# Nanobody mutations against an ABM domain-containing protein

Target, an ABM domain-containing protein from Alphaproteobacteria: MSILANHISIVTVTYANKAEAIASQALAETMMEKIALDNGCSRVRCYLSGESTRMILFEYQNEESQKKVVESLIEYSKIHSEAFQIKMNTVRGKLLSDSFKEK

Starting nanobody, numbered sequentially rather than by an antibody scheme: QVQLVESGGGLVQAGGSLRLSCAASGSTSGIFLMGWYRQAPGKQRDFLAVIIDDGRTVYADSVKGRFTISRDNAKNTAYLQMNSLKVEDTAVYYCAAIDVDRRVRLYWGQGTQVTVSS

Co-folded model of the target and the binder:
């Protein structure tokens, strides 16, 4: 398997306040992460940037898995944007290298 | 399949207090969080507070220290205790619930009017 087959999406979600970011992260841990992993996502990592921006890293083997995950999250995304005042941006990428520190 | 009914709104003088209630009925076992929002005329709906099923509470900065959200799980009811009310707190207050049983669902109450007079 080529290392270049790995794909990511980075989603940044900016909330009107820190409180909404915290509430949304709790919902994500309960639902969004499970839906993504069950439908083709290899890894989900959630980060806080500043006080009110969540950064979500989704990893996939290929674009097909990415499309399946996006489709599986449509309902969640509608609820999320209705419950919280958000601005969202998505950037996609392909793996160029993978370096890590051995145990 | 969840219905939410707010109560406790009304007219109150600035500096006063009100307690809002939101009773949930129907298939309530999947409710993950309950929250309170408000909307003044001509404005967007504002997030105020949520209580999560693990007991965590989260508040918007504008109401932190004055408002307290709580939940009685036996009654499937969320409460919003509002103290030190200001004229700018005048709005329709909405209860919301997010259910996570199999699928994510968002439910809204009908709203209850709170009017704070000087």
């Amino acid at each position: 398997m080529s290392i270049l087959a790995n794909h990511i999406s980075i989603v940044t979600v900016t909330y009107a306040n820190k409180a909404e970011a915290i509430a949304s992260q709790a919902l994500a841990e309960t639902m969004m992460e499970k839906i993504a992993l069950d439908n083709g996502c290899s890894r989900v990592r959630c980060y806080l940037s500043g006080e009110s921006t969540r950064m979500i890293l989704f990893e996939y083997q290929n674009e097909e898995s990415q499309k399946k995950v996006v489709e599986s999250l449509i309902e969640y995304s509608k609820i999320h944007s209705e419950a919280f005042q958000i601005k969202m941006n998505t950037v996609r990428g392909k793996l160029l290298s993978d370096s890590f520190k051995e145990k | 399949q969840v219905q939410l009914v707010e109560s406790g709104g009304g007219l109150v003088q600035a500096g006063g207090s009100l307690r809002l209630s939101c009773a949930a009925s129907g298939s309530t076992s999947g409710i993950f969080l309950m929250g309170w929002y408000r909307q003044a005329p001509g404005k967007q709906r504002d997030f105020l507070a949520v209580i999560i099923d693990d007991g965590r509470t989260v508040y918007a900065d504008s109401v932190k220290g004055r408002f307290t959200i709580s939940r009685d799980n036996a009654k499937n009811t969320a409460y919003l205790q509002m103290n030190s009310l200001k004229v700018e707190d005048t709005a329709v207050y909405y209860c919301a619930a997010i259910d996570v049983d199999r699928r994510v669902r968002l439910y809204w109450g009908q709203g209850t009017q709170v009017t704070v007079s000087s």

All structures and effects described here are predictions from a structural model, unverified by experiment.

## Glutamate in place of Arg56

What this CDR2 mutation is predicted to do to binding is strengthen it. The binder's Arg56 grazes the target's Ala26, and glutamate instead grazes Ile22. Neither forms a salt bridge, so the contacts do not explain the gain. The variant becomes the parent sequence.

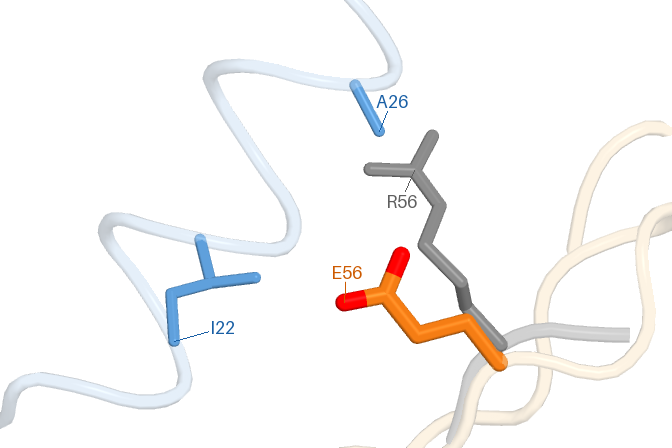
Glutamate (orange) in place of Arg56 (gray), with target residues Ile22 and Ala26 (blue). Each close-up shows one of several predicted models, with close polar atoms joined by dashes; the discussion ignores those that don't recur across predictions.

## Arginine in place of Thr57, leucine in place of Val58

This CDR2 variant is likely to bind the target more avidly than the parent sequence. Neither residue at position 57 makes a lasting contact. Leucine keeps valine's contacts with the target's Ala19 and Ile22 and also reaches Ala23. Fuller coverage of this nonpolar patch may help, but the two mutations cannot be credited separately. Both join Glu56 in the parent sequence.

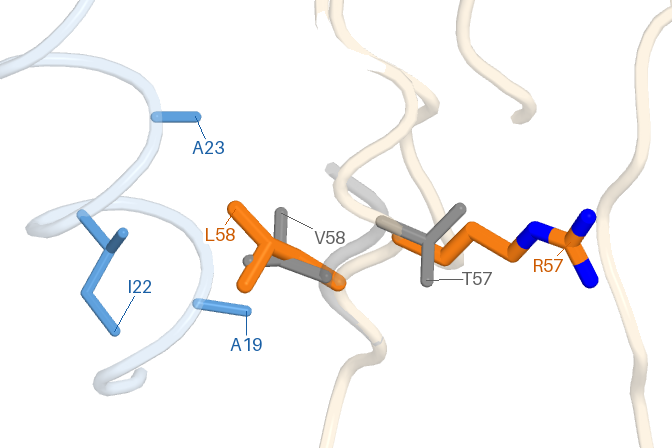
Arginine in place of Thr57 and leucine in place of Val58, with target Ala19, Ile22 and Ala23.

## Isoleucine in place of Phe32, phenylalanine in place of Leu106

For this variant, the modelled interface binds far worse. In the parent, Phe32 of CDR1 lies against the target's Ala26, Leu27 and Thr30, and Leu106 of CDR3 against Ile79, Glu82 and Ala83. The variant cannot be placed reliably on the target, so neither mutation can be singled out. Both are dropped.

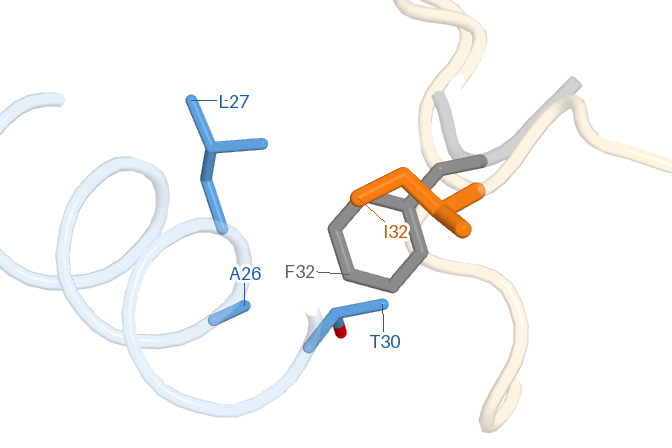
Isoleucine in place of Phe32, with target Ala26, Leu27 and Thr30.

## Asparagine in place of Asp53, serine in place of Arg105

What this pair is expected to do to binding is leave it about as it is. Position 53 in CDR2 has no steady contact before or after. Arg105 in CDR3 only brushes the target's Glu75 and Ile79, and serine still brushes Ile79, which suggests that the arginine contributes little. The parent sequence stands.

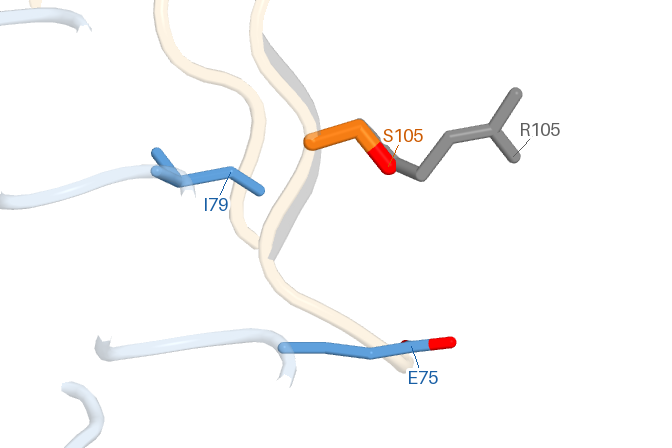
Serine in place of Arg105, with target Glu75 and Ile79.

## Isoleucine in place of Phe32, tyrosine in place of Arg103

This variant is likely to bind far less avidly than the parent sequence. The smaller isoleucine keeps the target's Leu27 and Thr30 but loses Ala26, which the binder's Ile52 now meets. In CDR3, uncharged tyrosine gives up arginine's salt bridge to the target's Glu75 and finds no stable partner. Either loss could be responsible, and neither mutation is kept.

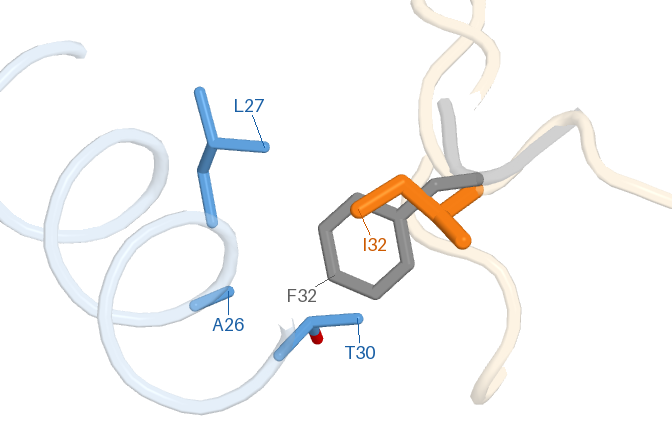
Isoleucine in place of Phe32, with target Ala26, Leu27 and Thr30.

## Tyrosine in place of Val104

For this CDR3 variant, the predicted interface binds much worse. Valine nestles against the target's Tyr76 and Ile79, whereas tyrosine rests on Met31 instead. The neighboring salt bridge from the binder's Arg103 to Glu75 also disappears. The ring is probably too bulky for valine's site and disturbs the loop, and the mutation is discarded.

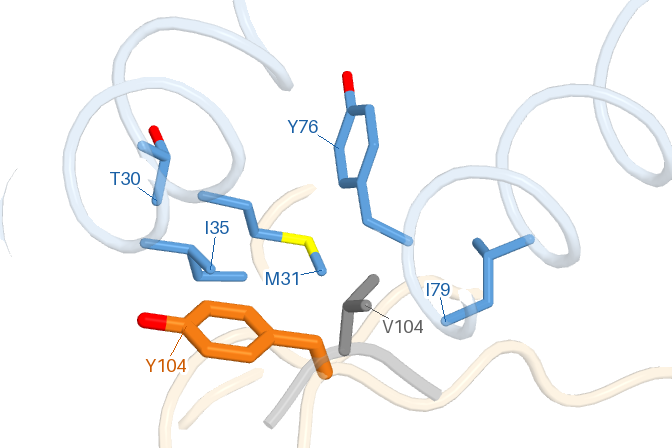
Tyrosine in place of Val104, with target Thr30, Met31, Ile35, Tyr76 and Ile79.

## Histidine in place of Tyr59

What this mutation is predicted to do to binding is weaken it. Both residues at this CDR2 position make only glancing contact with the target's Ala19, which leaves the loss unexplained. Tyr59 stays.

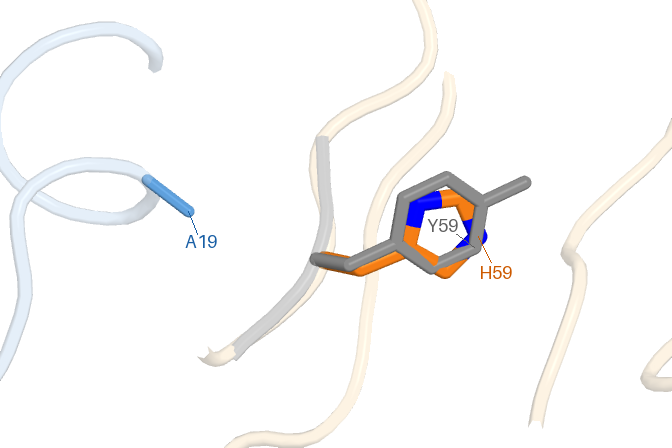
Histidine in place of Tyr59, with target Ala19.

## Histidine in place of Leu58, tyrosine in place of Leu106

This variant is likely to bind much less avidly than the parent sequence. Histidine keeps the target's Ala19 and Ile22 but loses Ala23. Tyrosine retains leucine's partners, Ile79, Glu82 and Ala83, yet the binder's framework loses the packing of Tyr37 against Ala83 and the hydrogen bond from Trp108 to Glu82. A ring at position 106 may crowd these neighbors, though histidine could share the blame. Both mutations are dropped.

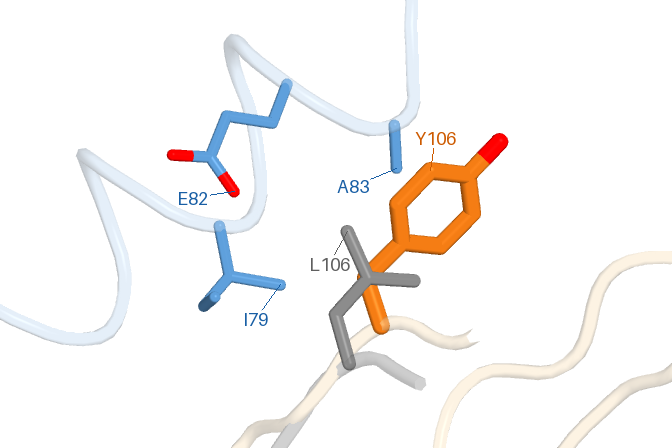
Tyrosine in place of Leu106, with target Ile79, Glu82 and Ala83.

## Asparagine in place of Asp54

For this variant, the computed interface binds about the same. This CDR2 position has no persistent contact with the target in either form, so its charge appears to matter little. The parent sequence is retained.

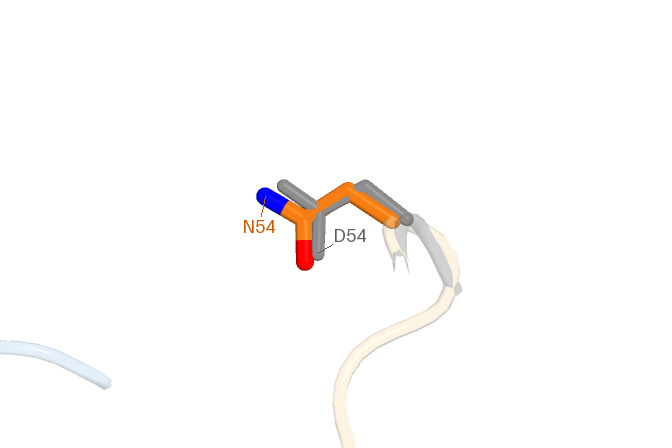
Asparagine in place of Asp54, with no target residue near enough to be drawn.

## Proline in place of Leu58

What proline is expected to do to binding here is leave it essentially as is. Its compact, nonpolar ring still meets the target's Ala19 and Ile22 but misses Ala23, while the binder's Ile52 gains contact with Ala26. The Ala23 contact therefore seems dispensable, or is offset by the new one. Leu58 stays.

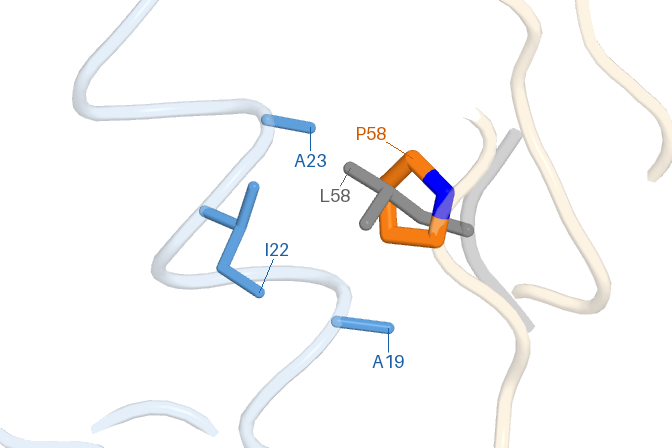
Proline in place of Leu58, with target Ala19, Ile22 and Ala23.

## Proline in place of Val100

This variant is likely to bind far less avidly than the parent sequence. Valine in CDR3 sits against the target's Thr30 and Met31, and with proline no dependable binding arrangement emerges. Proline restricts the backbone and lacks an amide hydrogen, so it may distort the loop. It is not adopted.

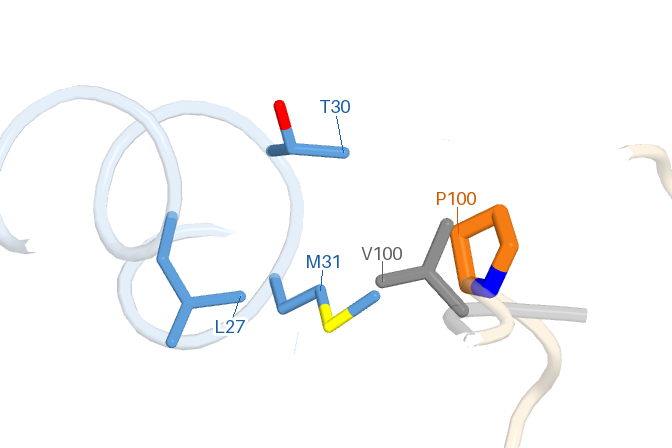
Proline in place of Val100, with target Leu27, Thr30 and Met31.

## Glutamate in place of Leu106

For this variant, the modelled interface binds far worse. Leucine covers the target's Ile79, Glu82 and Ala83, but the variant's position on the target is uncertain. A carboxylate is probably ill-suited to a largely nonpolar site beside another glutamate. Leu106 stays.

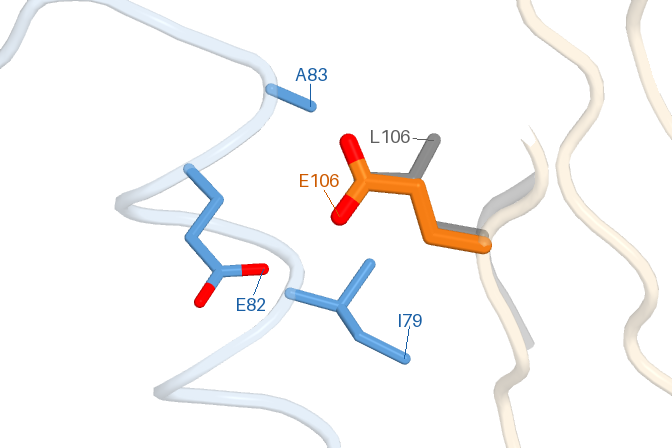
Glutamate in place of Leu106, with target Ile79, Glu82 and Ala83.

## Isoleucine in place of Val104, leucine in place of Arg105

What these CDR3 mutations are predicted to do to binding is leave it roughly unchanged. Isoleucine keeps the target's Tyr76 and Ile79 and adds Leu27, Met31 and Glu75. Leucine skims Ile79 and loses arginine's marginal contact with Glu75. Position 104 apparently accepts a slightly larger aliphatic residue, but the pair brings no net gain and is not kept.

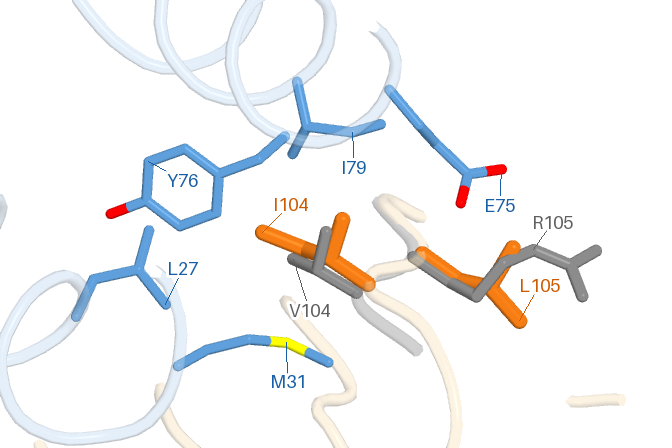
Isoleucine in place of Val104 and leucine in place of Arg105, with target Leu27, Met31, Glu75, Tyr76 and Ile79.

## Threonine in place of Val50, phenylalanine in place of Ile98

This variant is likely to bind much less avidly than the parent sequence. Threonine in CDR2, like valine, just reaches the target's Ala23. Phenylalanine in CDR3 keeps isoleucine's contact with Leu27 and adds Ile79, Ala83 and Phe84. These additions may reflect crowding, or threonine's polarity may be costly, and the contacts do not settle which. Both mutations are discarded.

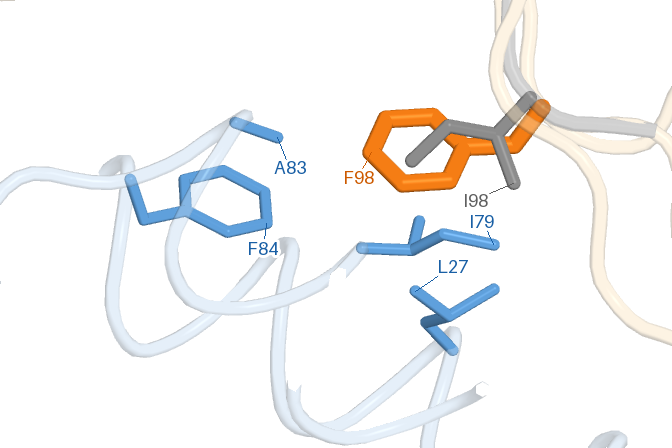
Phenylalanine in place of Ile98, with target Leu27, Ile79, Ala83 and Phe84.

## Tyrosine in place of Val50, isoleucine in place of Leu58

For this variant, the predicted interface binds far worse. Isoleucine preserves all of leucine's contacts. Tyrosine presses against the target's Glu20, Ala23 and Phe84, where valine only grazes Ala23, and the binder's Arg45 gains a hydrogen bond to the backbone of Glu82. The ring may intrude on the binder's Phe47, which already meets Glu20 and Phe84, but this step does not isolate the cause. The parent sequence stands.

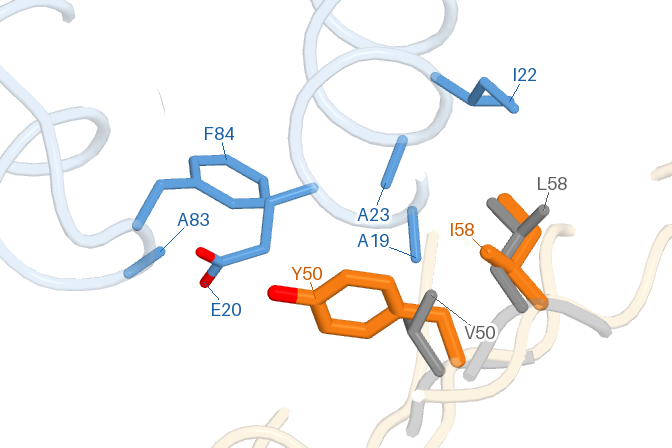
Tyrosine in place of Val50 and isoleucine in place of Leu58, with target Ala19, Glu20, Ile22, Ala23, Ala83 and Phe84.

## Histidine in place of Phe32

What this mutation is expected to do to binding is weaken it greatly. Histidine still lies against the target's Leu27 and Thr30 and forms hydrogen bonds to Thr30 and the backbone of Ala26, while the binder's Ile52 takes over the packing against Ala26. The new bonds probably do not make up for losing phenylalanine's larger, hydrophobic ring. Phe32 stays.

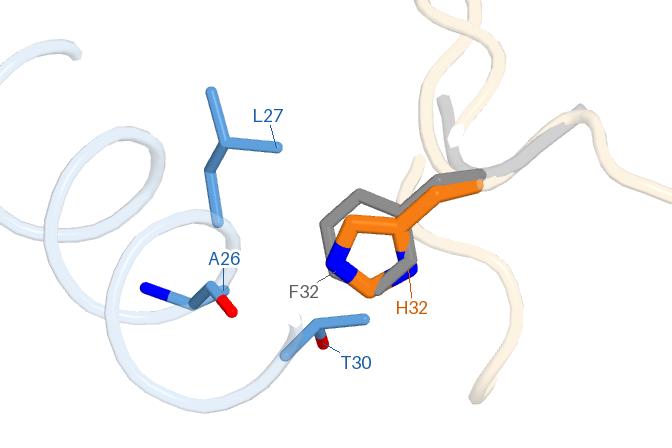
Histidine in place of Phe32, with target Ala26, Leu27 and Thr30.

## The final design

The best design carries Glu56, Arg57 and Leu58 and is predicted to bind far better than the starting nanobody, through a confidently modelled interface.

Final sequence: QVQLVESGGGLVQAGGSLRLSCAASGSTSGIFLMGWYRQAPGKQRDFLAVIIDDGERLYADSVKGRFTISRDNAKNTAYLQMNSLKVEDTAVYYCAAIDVDRRVRLYWGQGTQVTVSS

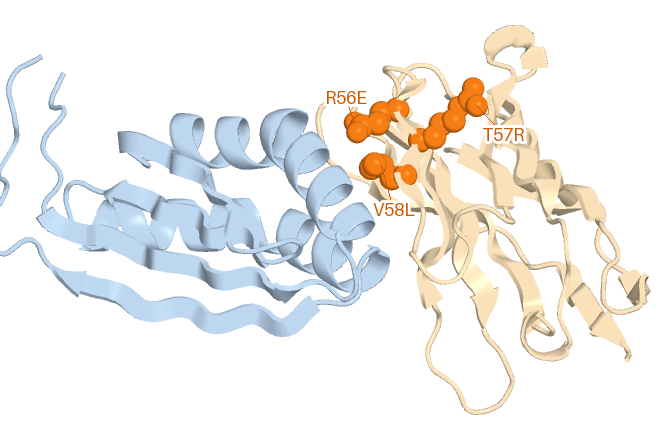
The final complex, with the target in pale blue, the binder in pale orange and the side chains that differ from the start as orange spheres.

## What this target wants from a binder

The predictions favor closely fitted hydrophobic side chains against the target's helices. The binder's Phe32 covers Ala26, Leu27 and Thr30, while Phe47 and a compact nonpolar residue at position 58, leucine or proline, cover the region around Ala19. In CDR3, aliphatic residues are favored: Ile98 against Leu27, Val100 against Thr30 and Met31, valine or isoleucine at 104 against Tyr76 and Ile79, and Leu106 against Ile79, Glu82 and Ala83.

Polar contacts complete the modelled interface. The binder's Arg103 forms a salt bridge with Glu75, and its framework residues Tyr37, Gln44 and Trp108 hydrogen-bond to the Ala83 backbone, Gln85 and Glu82, respectively. Binder positions 53, 54 and 105 appear tolerant of change.

The predictions disfavor histidine at binder positions 32 and 59, proline at 100, tyrosine at 104 and glutamate at 106. Isoleucine at 32, tyrosine at 103 and aromatic rings at 50, 98 and 106 are also suspect, though each appears only alongside another mutation. Additional contacts alone do not ensure stronger predicted binding to this target.